The binder, a nanobody, covers a mixed patch of its target, a methylated-DNA-[protein]-cysteine S-methyltransferase DNA binding domain-containing protein from Bacteria candidate phyla. Helices, strands and loops all contribute, and greasy side chains sit beside polar and charged ones. Every structure and every binding effect described here is computed; nothing has been measured.

Target sequence: MNFYAQVYKITKKIPPGKVSTYGQIASLISSPRAAIMVGWALHLTKPQDKVPWQRVINSKGMISTTCLDHPKEQQAFLLRQEKVKVNEIDGNYFIDLTKYLWWPRA

Starting nanobody sequence: QVQLVESGGGLVQAGGSLRLSCAASRRGRTINIMAWFRQAPGKEREFVAKIEWDDGDTTYGDSVKGRFTISRDKGKNTVYLQMDSLKPEDTAVYYCAAVASRPYGGRPVSSDYWGQGTQVTVSS

Structure prediction before any mutation:
């Protein structure tokens, strides 16, 4: 299974109302230094892929997407629909990982 | 910045015991949660255990309940995994993970961290 397919498979396992980080996904697929590539894989998703890209944020607990297809405001909106509290601090969106980080099979 | 260093892995016979350690180095960060994951060859990484740093509350994966115990030493910023009644199926690379907080704009914000892993091999 190629790297992008592994990213999508793991991302689809994140339950609604929880989040993962690019680093966590990279670690879960045994490529711990590949967080940037996880971001690239999720950037390439389209609606028909049904990958919940909105549930993946950076390791600082922050929404960091910049592309037109996956804008920060849209990610925050989608997470709020899932009952995830998204805090705006100095123009940046943060999620409390102590509450919302996904612990697979915990 | 938090760095995680695992140790204590090795080769052990089935039925034996090992204790893993993970030391967290930090600068201006507050540890909130530490956890263990594992990955056997050809399998997806699975959750083993986590511990809430302040109150010591623990959670275990179903496959290790009753055999493994997670604990911490707050003074050493170290989490442990005591592994008893080991089986060949427990053979894996064991990874440490942490969630830690820092101040940002007057609010705590949190980050996650992952270690490099330590090999555990259980022979029959």
């Amino acid at each position: 299974m190629n790297f992008y397919a592994q990213v999508y498979k793991i991302t689809k396992k994140i339950p609604p109302g929880k989040v993962s980080t690019y680093g966590q996904i990279a670690s879960l697929i045994s490529s711990p230094r590949a967080a940037i590539m996880v971001g690239w894989a999720l950037h390439l998703t389209k609606p028909q892929d049904k990958v919940p890209w909105q549930r993946v944020i950076n390791s600082k607990g922050m929404i960091s997407t910049t592309c037109l297809d996956h804008p920060k405001e849209q990610q925050a909106f989608l997470l709020r629909q899932e009952k995830v509290k998204v805090n705006e601090i100095d123009g940046n969106y943060f999620i409390d990982l102590t509450k919302y980080l996904w612990w697979p099979r915990a | 910045q938090v760095q995680l260093v695992e140790s204590g892995g090795g080769l052990v016979q089935a039925g034996g015991s090992l204790r893993l350690s993970c030391a967290a180095s930090r600068r201006g960060r507050t540890i909130n949660i530490m956890a263990w994951f594992r990955q056997a060859p050809g399998k997806e990484r699975e959750f083993v255990a986590k511990i809430e740093w302040d109150d010591g509350d623990t959670t275990y994966g179903d496959s290790v309940k009753g055999r493994f115990t997670i604990s911490r030493d707050k003074g050493k910023n170290t989490v442990y995994l005591q592994m008893d009644s080991l089986k060949p199926e427990d053979t894996a690379v064991y990874y440490c993970a942490a969630v830690a907080s820092r101040p940002y704009g007057g609010r705590p914000v949190s980050s996650d961290y992952w270690g490099q892993g330590t090999q555990v091999t259980v022979s029959s």

Residues are numbered sequentially along each chain. On the target, I89, N92 and F94 lie in strands, L28 and L97 in helices, and S59, D90, L101 and W103 in loops. The nanobody meets them mostly through its long CDR3. In the starting model, V99 packs against L97, T98 and W103; Y104 rests on I89 and F94 and hydrogen-bonds to N92; and S110 hydrogen-bonds to the backbone of L97. D112 reaches T21 and also pairs with S59, backbone to backbone. K50 in CDR2 lies against W103, and framework residues F37 and R45 touch the target near L28.

## Mutant 1: P103S, G105R, D112E

This mutant makes three edits in CDR3. Predicted binding is stronger, so all three enter the working design. Neither P103 nor its serine replacement has a steady target contact. G105 only grazes I89 and D90, whereas R105 packs on both and forms a salt bridge with D90. E112 keeps what D112 had: the hydrogen bond and packing to T21, and the backbone pairing with S59. Elsewhere, framework residue E44 loses salt bridges with the target's K9 and K13. The new pairing of opposite charges at D90 may help, but the three edits came together and none can be credited alone.

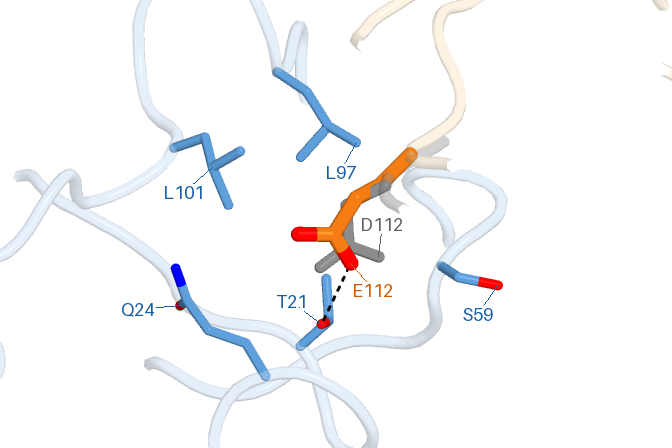
Close-up of D112E near target residues T21, S59, L97 and L101, with the old side chain in gray, the new one in orange and the target's residues in blue. In every panel, a dashed line is a polar contact in that particular model; the discussion ignores those that don't recur across predictions.

## Mutant 2: E112L

A single edit replaces the charged E112 with leucine. Again the model predicts stronger binding, and L112 joins the working design. The hydrogen bond and packing to T21 disappear, while the backbone pairing with S59 stays. In exchange, L112 packs on the target's L101. Since this edit stands alone, the gain belongs to it; a likely reason is that an apolar side chain suits a leucine neighbor better than a charged one does.

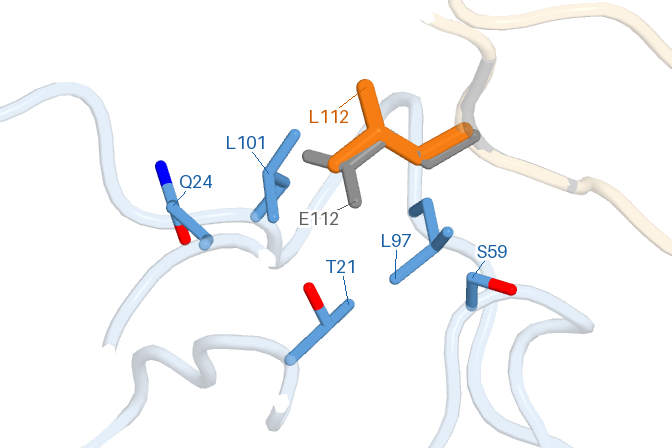
Close-up of E112L, with target residues T21, S59, L97 and L101 drawn.

## Mutant 3: V99F, R102W, S110M

Here two large aromatics and a methionine enter CDR3. Predicted binding is much weaker, and the working design stays as it was. Before the edits, V99 packs on L97, T98 and W103, R102 makes only slight contact with K60 and F94, and S110 hydrogen-bonds to the backbone of L97. The mutant has no reliable modelled pose, so its new contacts cannot be read. Methionine cannot replace the hydrogen bond of the serine side chain, which may be part of the loss, though the edits are not separated.

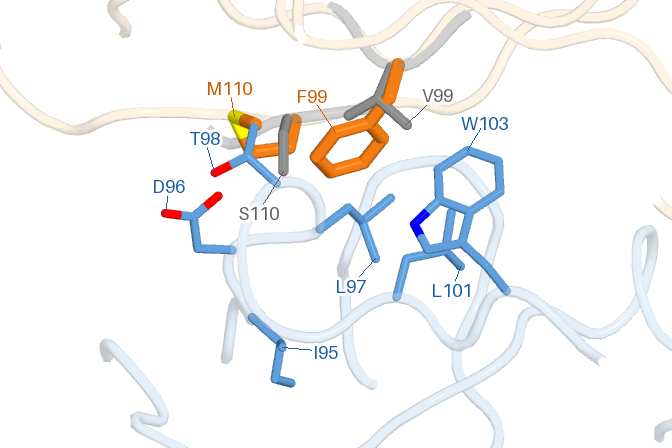
Close-up of V99F and S110M laid onto the earlier design's pose, with target residues L97, T98, L101 and W103 among those drawn.

## Mutant 4: S110G, S111D, L112F

Three neighbors near the end of CDR3 change at once. The result is a large predicted loss of binding, and the edits are dropped. In the working design S110 bonds to the backbone of L97, S111 lightly touches S59, K60 and L97, and L112 pairs with S59 through its backbone while packing on L101. No dependable pose emerges for the mutant. Glycine has no side chain with which to keep the bond to L97, a plausible contributor, but the shares of D111 and F112 remain unknown.

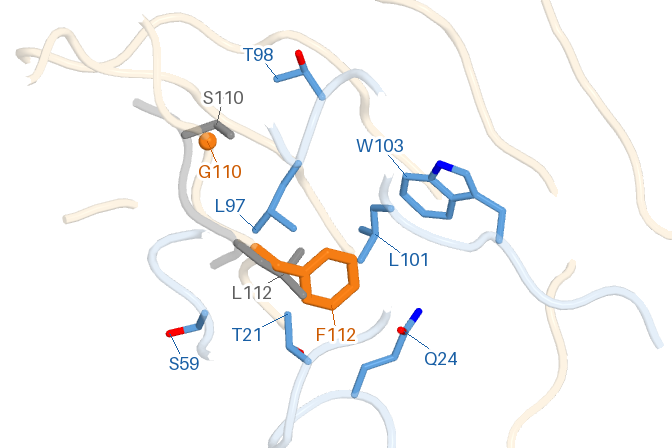
Close-up of S110G and L112F, with target residues S59, L97, L101 and W103 among those drawn.

## Mutant 5: R107Y

This edit swaps a charged CDR3 side chain for an aromatic one. Predicted binding is weaker, and R107 stays. Both arginine and tyrosine pack on the target's I89, so the direct contact survives. What changes is next door: Y104 loses its hydrogen bond to N92. That loss may account for some of the drop; the contacts of residue 107 itself do not explain it.

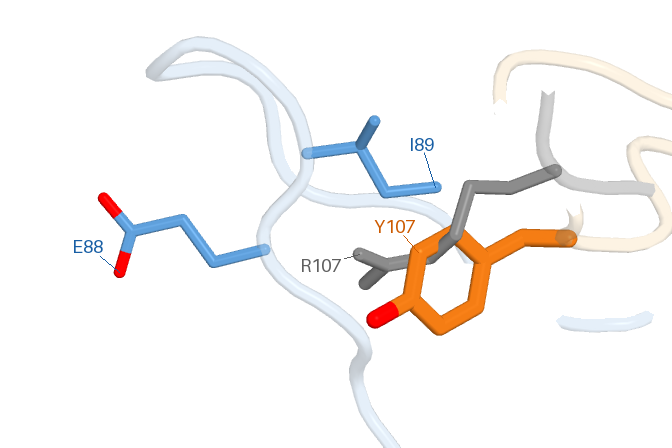
Close-up of R107Y beside target residues E88 and I89.

## Mutant 6: K50I, R105Y, R107L

One CDR2 lysine and two CDR3 arginines all become uncharged. Binding is predicted to be much weaker, so the working design is unchanged. The lost side chains had clear roles: K50 packs on W103, R105 packs on I89 and D90 and forms a salt bridge with D90, and R107 packs on I89. The mutant's placement is too uncertain to show what replaces them. Tyrosine has no positive charge to offer D90, which is one likely cost among three edits that cannot be told apart.

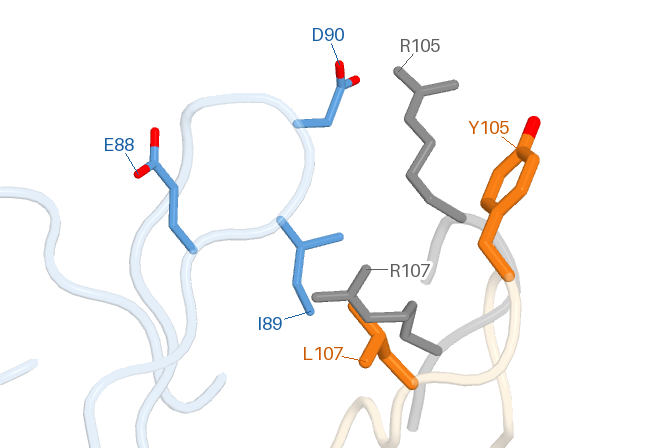
Close-up of R105Y and R107L laid onto the earlier design's pose, with target residues E88, I89 and D90 drawn.

## Mutant 7: R105K, S110T

Both edits are conservative: one basic residue for another, and one hydroxyl-bearing residue for another. Stronger binding is predicted, and both are carried forward. K105 retains the packing on I89 and D90 and the salt bridge with D90. T110 still hydrogen-bonds to the backbone of L97, and now packs on L97 as well. Threonine's extra methyl group may supply that added contact, but the pair was tested together, so the gain cannot be assigned to either edit.

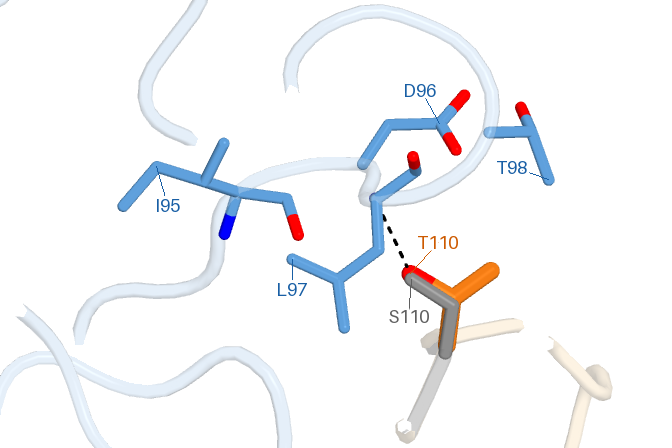
Close-up of S110T, with target residues I95, D96, L97 and T98 drawn.

## Mutant 8: K50M, V109L

Lysine gives way to methionine in CDR2, and valine to leucine in CDR3. The model predicts much weaker binding, and neither edit is kept. K50 had packed on W103 and V109 on F94. Both replacements are apolar and could in principle pack too, so the old contacts do not explain so large a loss, and the mutant yields no trustworthy pose to consult.

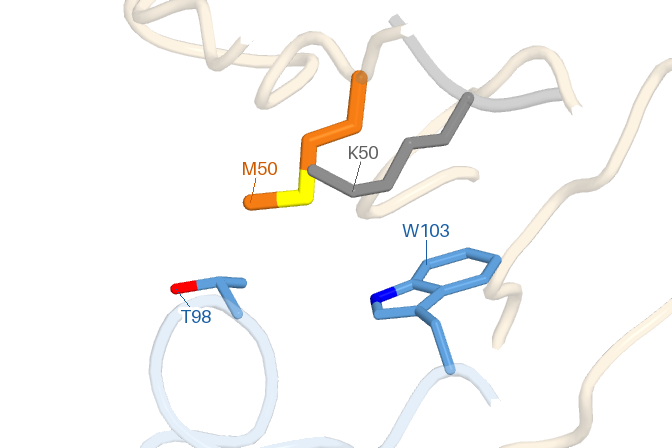
Close-up of K50M near target residues T98 and W103.

## Mutant 9: V99A, R102T, R107S

All three CDR3 edits shorten a side chain. Predicted binding falls sharply, and the working design stands. In it, V99 packs on L97, T98 and W103, R102 now hydrogen-bonds to the backbone of K60, and R107 packs on I89. No convincing pose is found for the mutant. Smaller side chains probably cover less of this surface, though which edit matters most is not resolved.

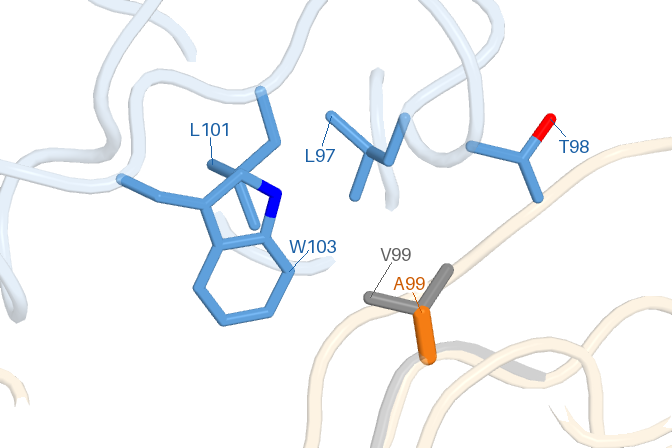
Close-up of V99A laid onto the earlier design's pose, with target residues L97, T98, L101 and W103 drawn.

## Mutant 10: Y104S, T110A

This mutant trims two CDR3 residues. Much weaker binding is the prediction, so both originals remain. Y104 had packed on I89 and F94 and hydrogen-bonded to N92; T110 had packed on L97 and bonded to its backbone. The mutant's own contacts cannot be trusted. Serine lacks the aromatic ring and alanine lacks the hydroxyl, so either edit, or both, could be responsible.

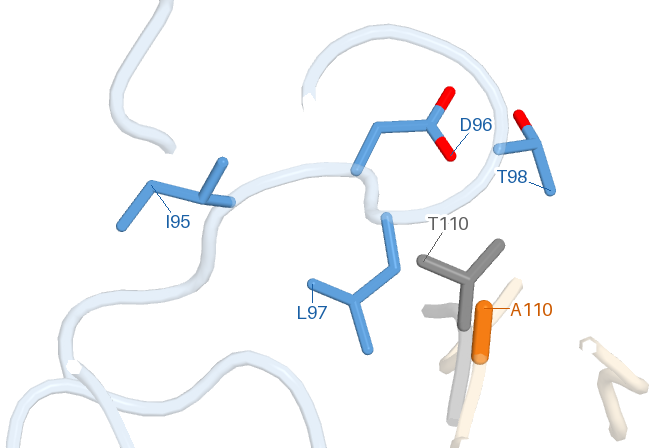
Close-up of T110A, with target residues I95, D96, L97 and T98 drawn.

## Mutant 11: K105T, L112A

One edit removes a charge and the other shrinks an apolar side chain. Predicted binding is much weaker, and the mutant is set aside. K105 had held its salt bridge with D90 and packed on D90 and I89, while L112 had packed on L101 and paired with S59 through its backbone. The modelled pose is unreliable. Threonine cannot form the salt bridge, a probable part of the loss, but alanine's share is not isolated.

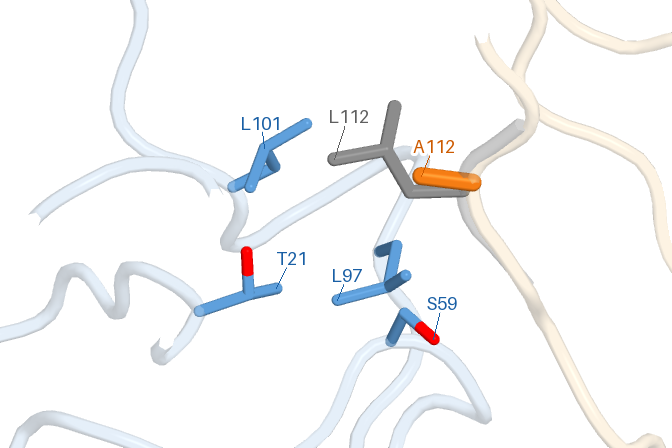
Close-up of L112A laid onto the earlier design's pose, with target residues T21, S59, L97 and L101 drawn.

## Mutant 12: L112K

A lone edit puts lysine where leucine packs on the target's L101. It costs a great deal of predicted binding, and L112 stays. No confident placement is available to show where the lysine goes. Because nothing else changed, the loss belongs to this edit, and the likely reason is the exchange of an apolar side chain for a positively charged one beside L101.

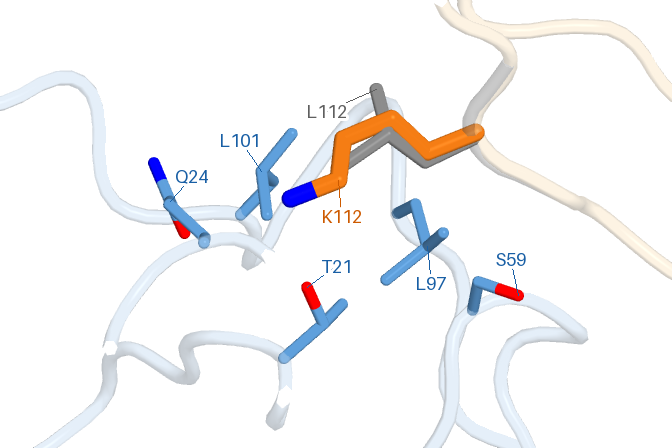
Close-up of L112K laid onto the earlier design's pose, with target residues T21, S59, L97 and L101 among those drawn.

## Mutant 13: T110I

Isoleucine replaces threonine, again as a single edit. Binding is predicted to be far weaker, and T110 is retained. The threonine packs on L97 and hydrogen-bonds to its backbone; the isoleucine model gives no dependable contacts. Isoleucine is apolar and has no hydroxyl, so loss of that hydrogen bond is a reasonable explanation, although isoleucine is also larger.

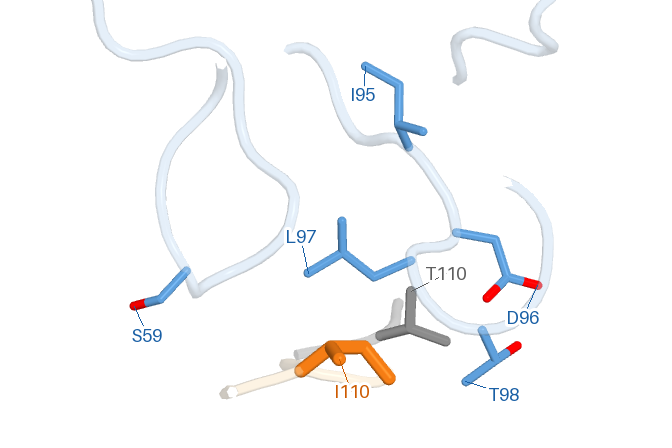
Close-up of T110I, with target residues S59, D96, L97 and T98 among those drawn.

## Mutant 14: R107Y, T110S

R107Y returns, now joined by serine at position 110. Predicted binding is weaker, and the working design is kept. Y107 packs on I89 as the arginine did. S110 keeps the bond to the backbone of L97 and gains a backbone pairing with G61, but loses the packing on L97. R102 also gives up its bond to K60. The loss of Y104's bond to N92, seen with R107Y alone, is not repeated here, so it cannot be the whole story for that edit. The effect of serine is not isolated.

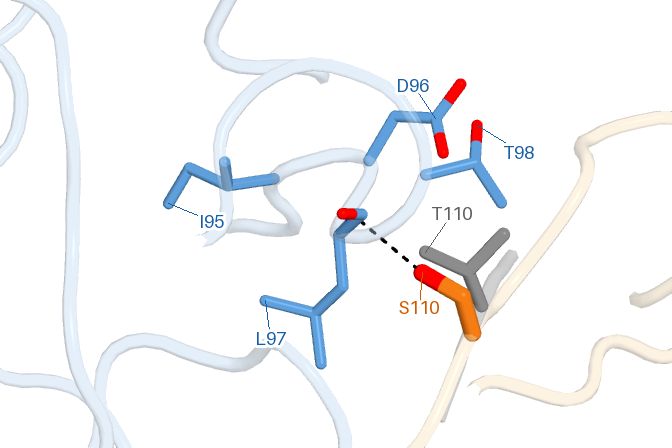
Close-up of T110S, with target residues I95, D96, L97 and T98 drawn.

## Mutant 15: K105R, R107I, S111E

Three CDR3 positions change together. Predicted binding is about the same, and the working design is not replaced. R105 repeats the contacts of K105, including the salt bridge with D90. I107 still packs on I89, and E111 still packs on K60. R102 loses its hydrogen bond to the backbone of K60, while R45 gains one to S27. The preserved contacts fit the level result, though opposing effects could also cancel.

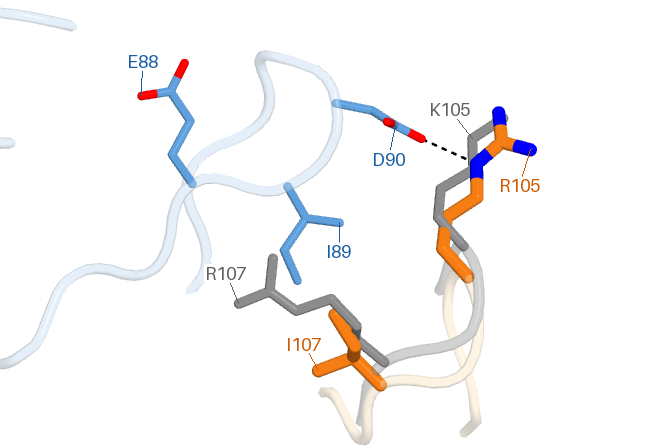
Close-up of K105R and R107I, with target residues E88, I89 and D90 drawn.

## Mutant 16: T110V

Valine replaces threonine with no other change. Predicted binding is much weaker, and T110 stays. Valine is close to threonine in size but has no hydroxyl, so it cannot keep the side chain's hydrogen bond to the backbone of L97. That is the likeliest reason for the loss, even without a reliable pose for the mutant.

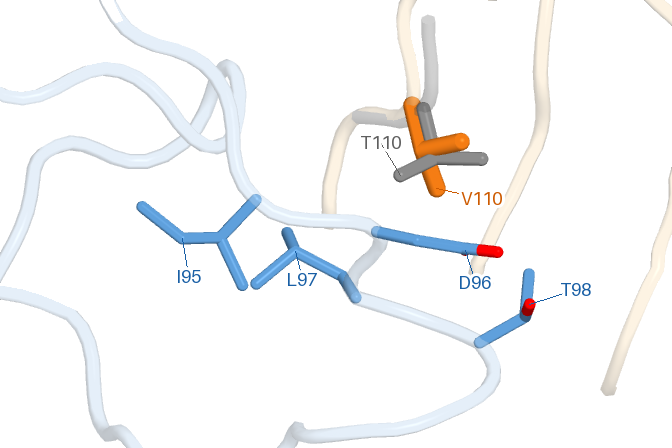
Close-up of T110V, with target residues I95, D96, L97 and T98 drawn.

## The best design

The best design is the one that stands after mutant 7. It differs from the start by P103S, G105K, S110T and D112L, and its predicted binding is much stronger than the starting design's.

Final nanobody sequence: QVQLVESGGGLVQAGGSLRLSCAASRRGRTINIMAWFRQAPGKEREFVAKIEWDDGDTTYGDSVKGRFTISRDKGKNTVYLQMDSLKPEDTAVYYCAAVASRSYKGRPVTSLYWGQGTQVTVSS

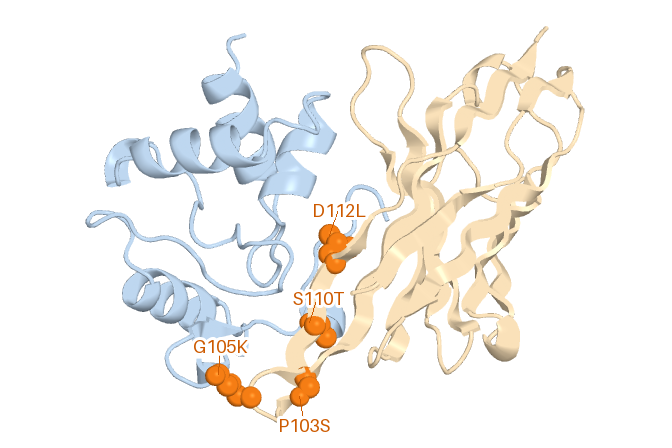
The whole final complex, with the target in pale blue, the binder in pale orange and the side chains that differ from the start as orange spheres.

## What this target wants from a binder

The predictions favor a CDR3 that matches each part of the patch with its own chemistry. Position 110 needs a small side chain with a hydroxyl to bond to the backbone of L97. Threonine is in the best design and serine also keeps the bond, while valine and isoleucine, each tested alone, are much weaker. Glycine, alanine and methionine point the same way, but only in combination with other edits.

Position 112 favors leucine, which packs on L101. Leucine improves on glutamate and lysine is much worse, both in single edits; alanine and phenylalanine appear only in losing combinations. Position 105 favors a positive charge facing D90. Lysine and arginine both form the salt bridge, and mutants with tyrosine or threonine there lose badly, though never as lone edits.

At position 107, tyrosine is best avoided. Isoleucine is tolerated in one combination, so a charge may not be essential there. The evidence is less direct for V99 against L97, T98 and W103, for K50 against W103, and for Y104 against I89, F94 and N92. Every change tried at these positions came with others and weakened predicted binding greatly, so keeping the original residues is the cautious choice.